# Designing a minibinder for a Clostridium hydrogenase maturation protease

Grease and negative charge sat side by side on this site of a Clostridium hydrogenase maturation protease. Its loops displayed leucine, isoleucine and phenylalanine near a run of acidic residues. A binder had to cover the nonpolar side chains without stranding carboxylates away from water or a partner.

The target sequence: MRFKLIAIGNILMGDDGVALKIVDCIEERLKLSSFDLTCVKAETDFDFALDHIEDGDYVFILDSTSLGEYYGQITLLSLQDAKRYCDNVELIHNFSLISLINKADVNVNGTIIGIKIAKVSFDLELSEELKKKFNAICNEVYSIIESQCMRLGESYA

The starting design, a 92-residue minibinder: SEDDIPAMSPDEIEAFLNELKAIIAKYGPEVISGNLAQRVEDGTQFLAVIRADLASGSKEDKRKGEERREVLTKMAHRVRARILAPVDRYLN

Predicted structure:
């Protein structure tokens, strides 16, 4: 099974760049795995992200979110559930890529991995709140991806 | 190679951003993709931060300004590679 990890965010805007920093942290570990997984650092170029999505892919979309109760909390949402929330306009700022996937009629399944952020500002650095937890967040994101790839690969192997 | 990304001064980055603005104005969103208008706006605002940092009397602020300039330079080259180069090849 082909897996894609797509990181979305703005590296100029503090915590809004967290997904890109996470991929920088874990991509070499993911490449050492036995999975057919490609990392795509799309930033806010959603068309570039869509160009890497093919029929039959399983897609992890890593993004920042305001959802959650504490900074660095990881929220998982299936791509099917995200489609339902995409029809609820109040939540669509993080779902622009999902809207493009729906319009392109591409046959994919996936998981959205959202990281609760503390601060968006013109800054390259993460907030102190996220910096403290950054390594733990990276390890948890890696574990989520690895676990899902193992489960899906074993089911179809 | 992405490892050999040419440096850009603040004035060179500004010139590139102005080139992108002109392309957007001339061709519109139906020819241009990649969320370019918003990225140009964000880049322009970040360049003002870079200029303020580099103009500072503080050595620490100047160091931050250089780091920020390097990041924005890399982003500019990604825009050139991902948006401008493919469009040019398609039209020729």
């Amino acid at each position: 099974m082909r897996f894609k990890l797509i990181a979305i965010g703005n590296i100029l805007m503090g915590d809004d760049g967290v997904a890109l920093k996470i991929v920088d942290c874990i991509e070499e570990r993911l490449k050492l795995s036995s999975f057919d997984l490609t990392c795509v650092k799309a930033e806010t170029d959603f068309d570039f992200a869509l160009d890497h999505i093919e029929d039959g892919d399983y897609v992890f979309i890593l993004d920042s979110t305001s959802l959650g109760e504490y900074y660095g909390q990881i929220t998982l949402l299936s791509l099917q559930d995200a489609k339902r929330y995409c029809d609820n306009v109040e939540l669509i700022h993080n779902f622009s890529l999902i809207s493009l996937i729906n319009k392109a009629d591409v046959n994919v399944n996936g998981t959205i991995i959202g990281i609760k952020i503390a601060k968006v500002s013109f800054d390259l650095e993460l907030s102190e709140e996220l910096k403290k937890k950054f390594n733990a967040i990276c390890n948890e994101v890696y574990s989520i991806i690895e676990s899902q790839c193992m489960r899906l690969g074993e089911s179809y192997a | 190679s992405e490892d050999d990304i040419p440096a850009m001064s603040p004035d060179e980055i500004e010139a590139f951003l102005n080139e992108l603005k002109a392309i957007i104005a001339k061709y519109g969103p139906e020819v241009i993709s990649g969320n370019l208008a918003q990225r140009v706006e964000d880049g322009t605002q970040f360049l003002a931060v870079i200029r303020a940092d580099l103009a500072s009397g503080s050595k620490e602020d100047k160091r931050k300004g250089e780091e920020r300039r390097e990041v924005l330079t890399k982003m500019a080259h990604r825009v050139r590679a991902r948006i401008l180069a493919p469009v040019d090849r398609y039209l020729n």

All structures and binding outcomes here were computed, and none was measured.

At the start, the binder's helices 2 and 3 lay across a hydrophobic patch formed by the target's I11, L12, F122 and L124, while binder arginines reached the target's E43, D45 and D123. Each step mutated the binder and was compared with the incumbent, the best design up to that point.

## The rim around the target's L124

Step 1 was R68M, in helix 3. The arginine had formed a salt bridge with the target's D123 and rested against L124. Computed binding fell sharply, and the starting design remained the incumbent. The variant could not be placed on the target with confidence, so its contacts were unknown. Methionine may have been too nonpolar for a spot beside a carboxylate.

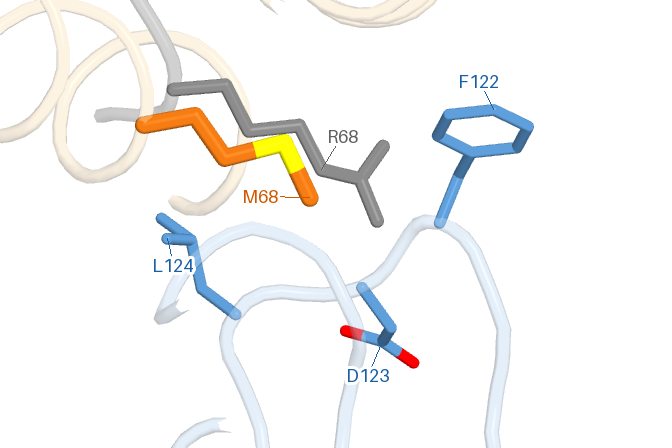
R68M near the target's F122, D123 and L124, with the old side chain in gray, the new one in orange and target residues in blue. These views use one predicted model apiece and draw its polar contacts as dashes; the text follows the consensus of the predictions, so the two can differ.

Step 2 combined V71E+P86R, both in helix 3. The valine had touched the target's I11 and L124, and the proline had made no lasting contact. The pair was a far better predicted binder and became the incumbent.

E71 kept only the L124 contact, while R86 formed a salt bridge with the target's D51. The binder's R82 gained a salt bridge to D45 and a hydrogen bond to the backbone of the target's A42. Meanwhile, binder residues S33 and G34 let go of D47, and R39 traded its bridge to D45 for packing on E43. Adding a cation opposite an acid and removing a proline from a helix both made chemical sense, but this step could not apportion credit between the mutations.

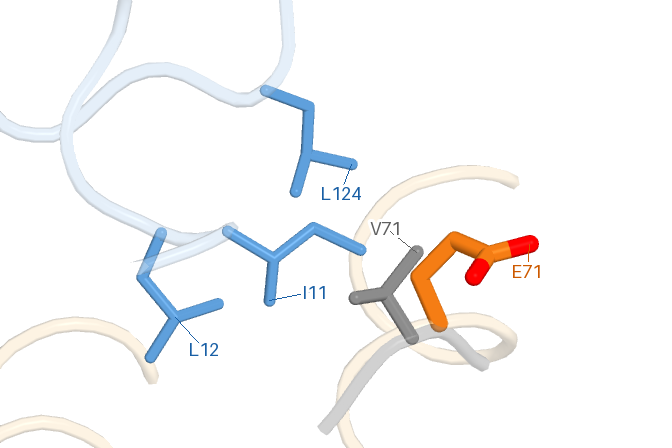
V71E beside the target's I11, L12 and L124.

Step 3 tried R68Q, replacing the arginine that still paired with the target's D123 and touched L124. Predicted affinity was higher, and the mutation was carried forward. Glutamine kept the L124 contact without the salt bridge, and the binder's L72 now reached the target's L12. Arginine's charge was therefore dispensable here. Taken with the methionine result, this suggested that the position suited a polar side chain able to lie against leucine, although the two mutations were made in different backgrounds.

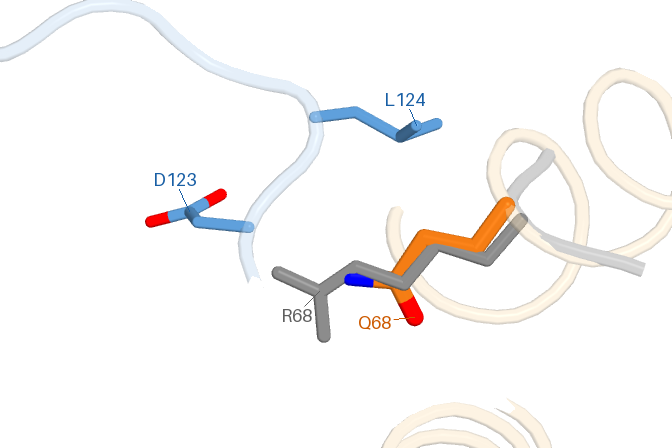
R68Q with the target's D123 and L124.

## The acidic stretch from E43 to D51

Step 4 made R39M in helix 2, where the arginine had both packed against the target's E43 and formed a salt bridge with it. The mutation was predicted to be advantageous, giving a new incumbent. Methionine lay against E43 and D45. Since the binder's R78 and R82 already paired with E43, another cation may have been redundant, whereas a flexible, neutral chain could cover the carbon portions of the acidic residues.

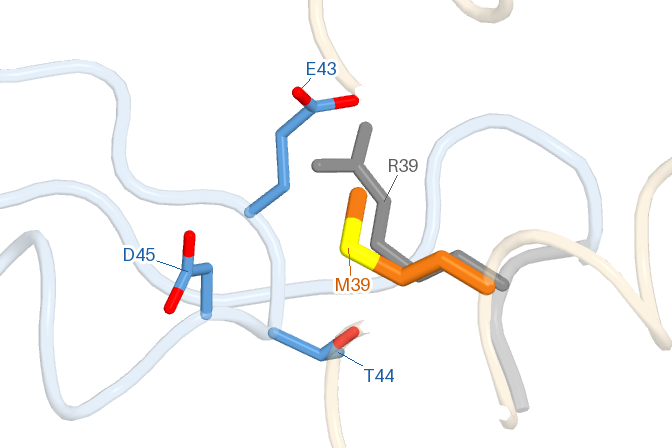
R39M alongside the target's E43, T44 and D45.

Nearby in helix 2, step 5 introduced L36F at a leucine that leaned on the target's D45. This was expected to hurt badly and was not kept. Phenylalanine still touched D45, but the binder's R86 switched its salt bridge from D51 to D45, and its N35 gained a hydrogen bond to the backbone of the target's T44. The larger, rigid ring probably shifted this end of the interface.

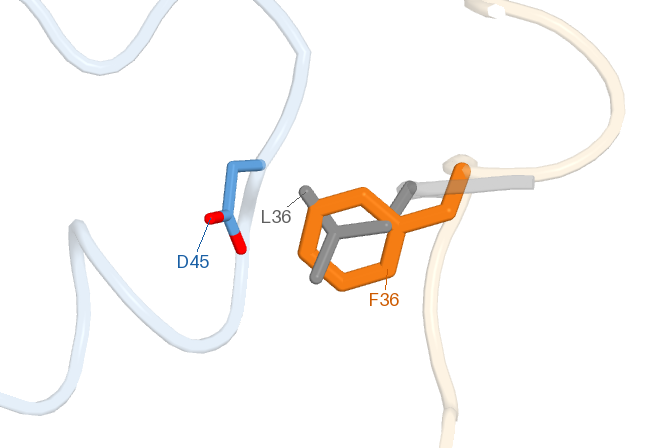
L36F next to the target's D45.

In step 6, R86P put the original proline back in place of the arginine paired with the target's D51. Predicted affinity was much lower, so the arginine stayed. Proline made no persistent contact; the binder's R89 also lost D51, and its L72 lost the target's L12. This reversal isolated position 86 and supported its part in the earlier gain. Both the missing charge and proline's disruption of the helix could have contributed to the drop.

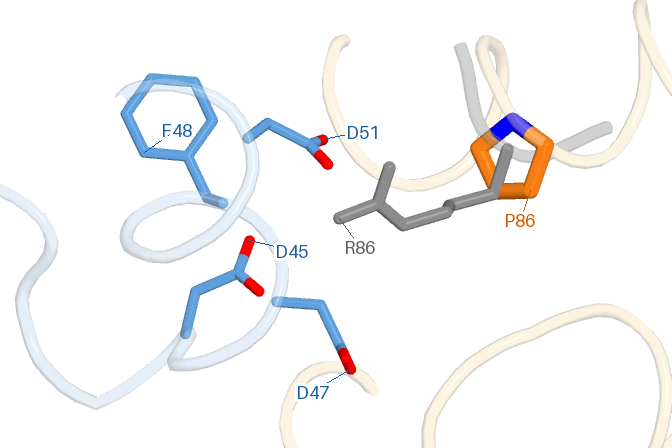
R86P facing the target's D45, D47, F48 and D51.

## The hydrophobic patch and its flanks

Step 7 paired G43A+F46W in helix 2. The binder's G43 had only grazed the target's L12, while its F46 nestled among L12, F122, D123 and L124. The variant was a poorer predicted binder and was set aside.

Alanine made no consistent contact. Tryptophan kept L12 and F122 but touched the target's N10 and M13 instead of D123 and L124. The binder also lost its D42 hydrogen bond to N10, its K64 salt bridge to D123 and its M75 contact with I11. The larger ring may have fitted awkwardly, though the alanine could have shared the blame.

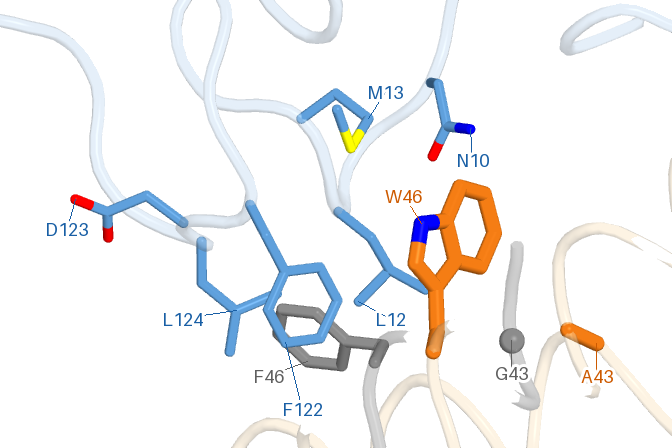
F46W and G43A with the target's N10, L12, M13, F122, D123 and L124.

On the acidic flank, step 8 tested R86Y, exchanging the partner of the target's D51 for an aromatic residue. Computed binding went down, and the incumbent stood. Tyrosine packed against D45 and hydrogen-bonded to both that residue and the backbone of the target's F48, but it did not engage D51. Since tyrosine is far easier on a helix than proline, this result pointed to the salt bridge itself as valuable.

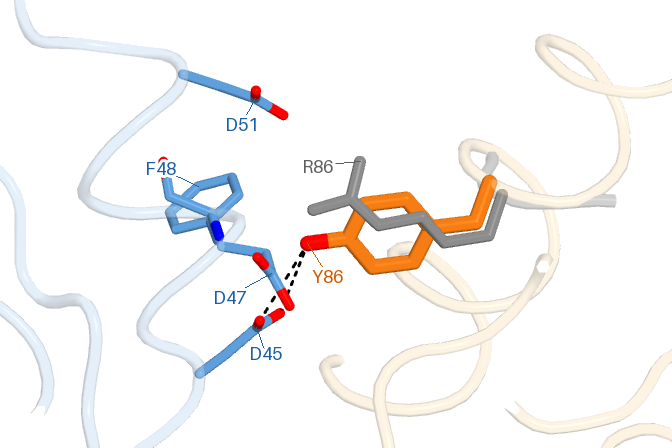
R86Y among the target's D45, D47, F48 and D51.

Step 9 brought K64Y to the opposite flank, where the helix 3 lysine had formed a salt bridge with the target's D123. The swap was predicted to be tolerated, with no clear gain, and lysine was retained. Tyrosine hydrogen-bonded to D123 and to the backbone of L124 and E125, and it packed against the latter residues too. These contacts may simply have offset the lost ion pair.

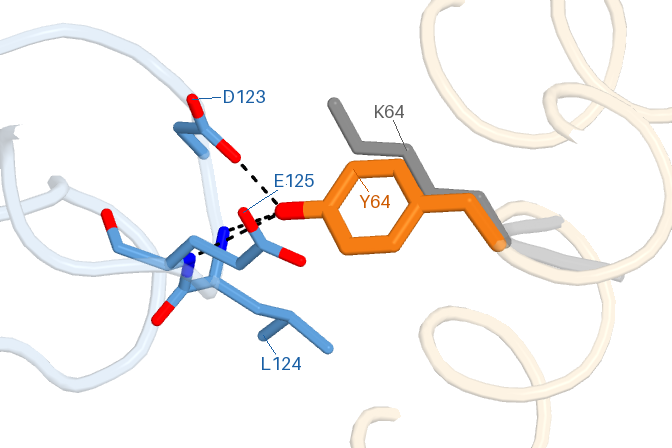
K64Y beside the target's D123, L124 and E125.

## Around the target's L12

Step 10 joined F46T+E71M. The binder's phenylalanine had spanned the target's L12, F122, D123 and L124, and its glutamate had rested on L124. Computed binding dropped steeply, and neither mutation was adopted. No reliable binding arrangement emerged. Replacing a broad ring with a small polar side chain was a plausible cause, but its effect could not be separated from that of the methionine.

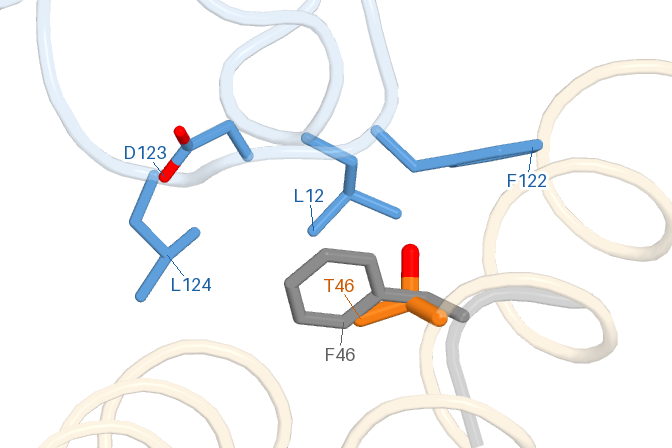
F46T, laid onto the incumbent's pose, with the target's L12, F122, D123 and L124.

Step 11 made F46A alone, cutting the ring that touched those same target residues back to a methyl group. This was predicted to be severely damaging, so phenylalanine remained. Alanine reached only F122. The binder's L72 lost L12 and its M75 lost I11, and a new salt bridge from its R63 to the target's E125 did not compensate. The ring apparently both covered the patch and helped seat helix 3 against it.

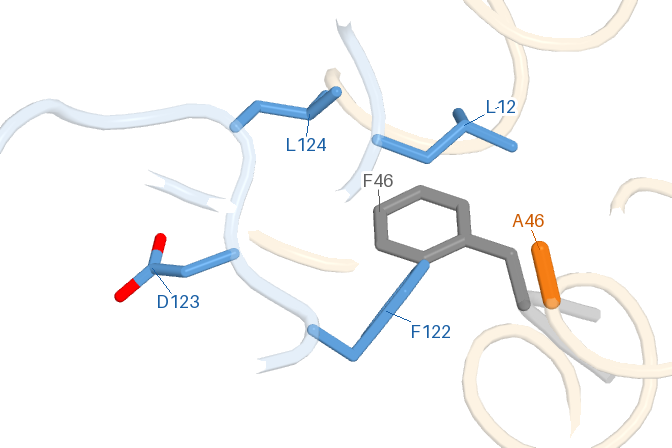
F46A opposite the target's L12, F122, D123 and L124.

Step 12 was L72T, at a helix 3 leucine in contact with the target's L12. Predicted affinity was essentially unchanged, and the incumbent stayed. Threonine only brushed L12, while the binder's M75 lost that residue and its K64 lost the bridge to D123. The contacts did not explain why these losses cost so little.

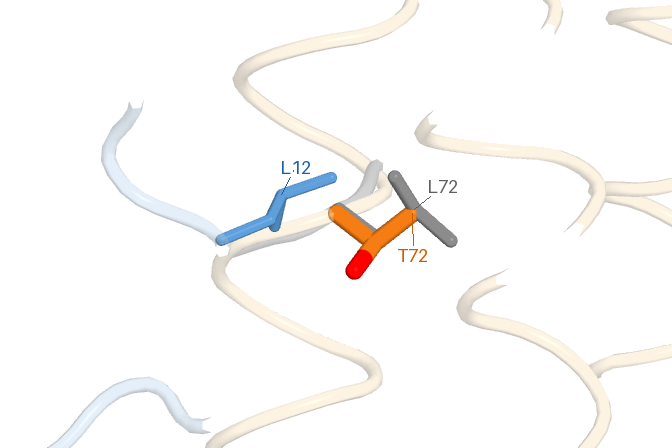
L72T near the target's L12.

Step 13 combined F46Y+R78K. The binder's F46 had covered the target's L12, F122, D123 and L124, and R78 in helix 3 had paired with E43. The result was a much poorer predicted binder and was dropped.

Lysine preserved the E43 salt bridge. Tyrosine hydrogen-bonded to the backbone of L12 and touched L12, M13 and F122, leaving D123 and L124. The binder's D42, L72 and M75 lost their contacts with N10, L12 and I11, respectively. Satisfying the hydroxyl may have pulled the ring out of place, but neither mutation was tested alone.

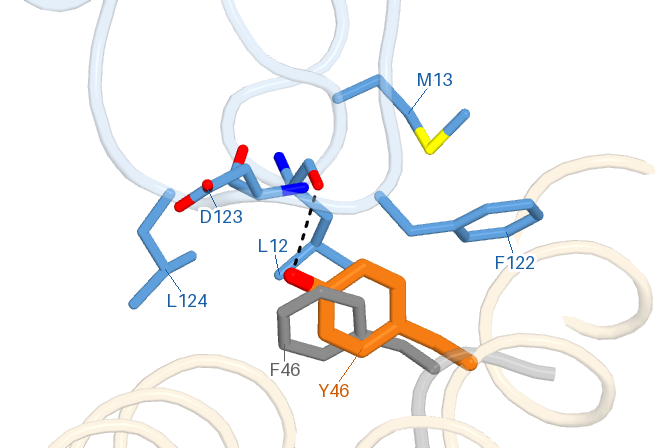
F46Y with the target's L12, M13, F122, D123 and L124.

## Along helices 2 and 3

Step 14 applied D53N to a helix 2 aspartate that had no regular contact with the target. Computed binding held about level, and the mutation was not kept. Asparagine made no lasting contact either, so the charge was probably too remote to matter.

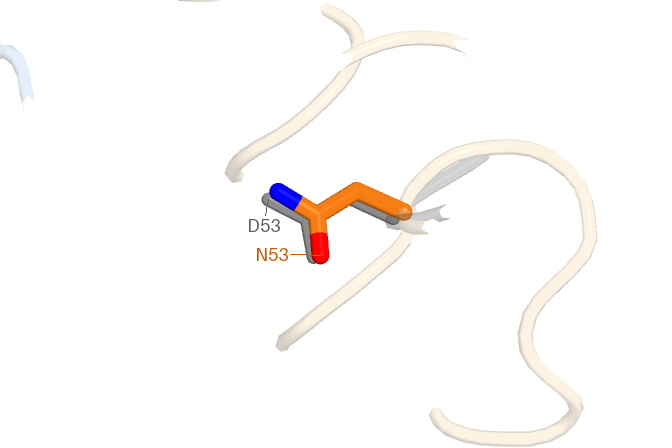
D53N, with no target residue close enough to be drawn.

In step 15, F46L substituted an aliphatic side chain for the binder ring lying on the target's L12, F122, D123 and L124. Predicted affinity was far lower, leaving the incumbent in place. Leucine held L12 and F122 but missed the others, and the binder's L72 and M75 again lost L12 and I11. Hydrophobicity alone seemed insufficient without phenylalanine's reach and flat face.

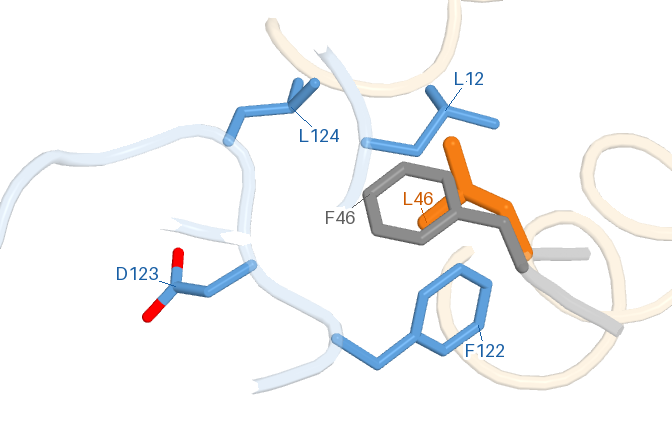
F46L against the target's L12, F122, D123 and L124.

Step 16 reversed a charge with E67K, at a helix 3 glutamate that just skimmed the target's L124. It was expected neither to help nor to hurt appreciably, and glutamate stayed. Lysine also only skimmed L124 and formed no salt bridge. Positive charge apparently offered little without a partner in reach.

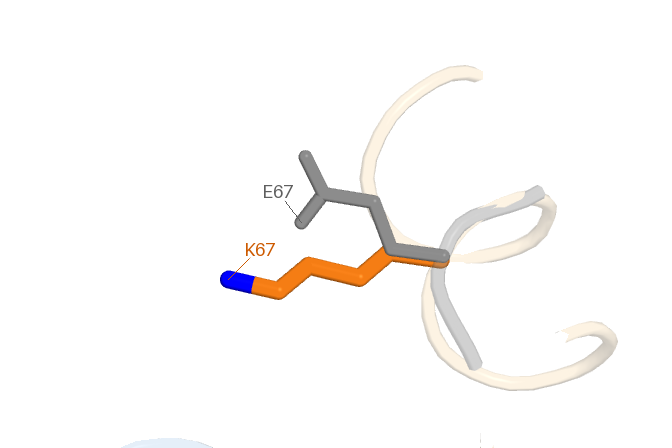
E67K, with no target residue near enough to be shown.

Step 17 tried F46V, placing a short, branched side chain where the binder's ring met the target's L12, F122, D123 and L124. The mutation was expected to hurt greatly and was discarded. Like leucine, valine touched only L12 and F122, with the same losses at the binder's L72 and M75. It was probably too small to span the patch, and its branching is also less suited to a helix.

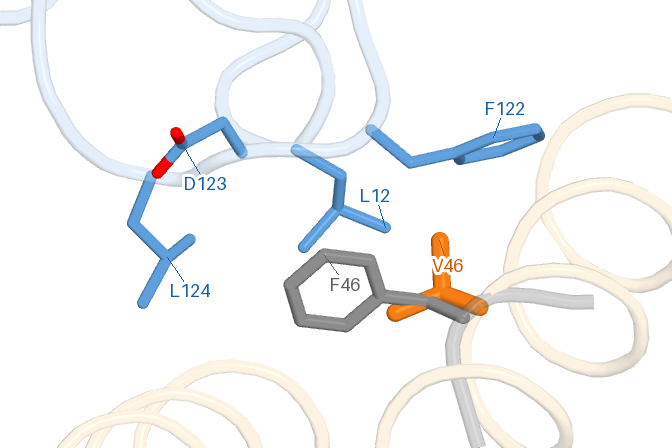
F46V amid the target's L12, F122, D123 and L124.

## The whole interface

The best design was the one from step 4, carrying R39M+R68Q+V71E+P86R. It was a far better predicted binder than the start, with a confidently modelled interface.

Its sequence: SEDDIPAMSPDEIEAFLNELKAIIAKYGPEVISGNLAQMVEDGTQFLAVIRADLASGSKEDKRKGEEQREELTKMAHRVRARILARVDRYLN

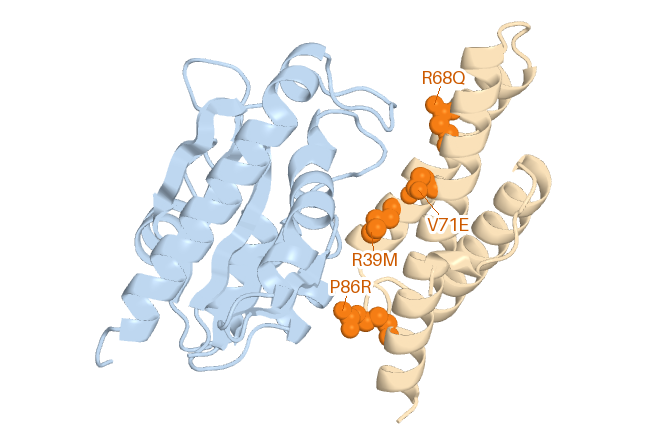
The final complex, with the target in pale blue, the binder in pale orange and the side chains that differ from the start as orange spheres.

Against the hydrophobic patch, the predictions favored phenylalanine at binder position 46, with M75 alongside covering the target's I11 and L12. Smaller side chains at 46 were heavily penalized. Tryptophan and tyrosine also fared worse, though only in combination with other mutations. At the rim, polar glutamine was preferred at binder position 68; the value of E71 was never isolated.

Against the acidic stretch, the predictions favored arginine at binder position 86, paired with the target's D51. The binder's R78, R82 and R89 supplied further salt bridges but were not tested individually. Binder position 39 did better with methionine than arginine, and position 36 with leucine than phenylalanine, while positions 53, 64, 67 and 72 tolerated the swaps tried.

Overall, the predictions favored a well-fitted ring on the patch and cations placed where an acid needed a partner. They argued against shrinking that ring, adding bulk at binder position 36, or putting methionine at 68 or proline at 86.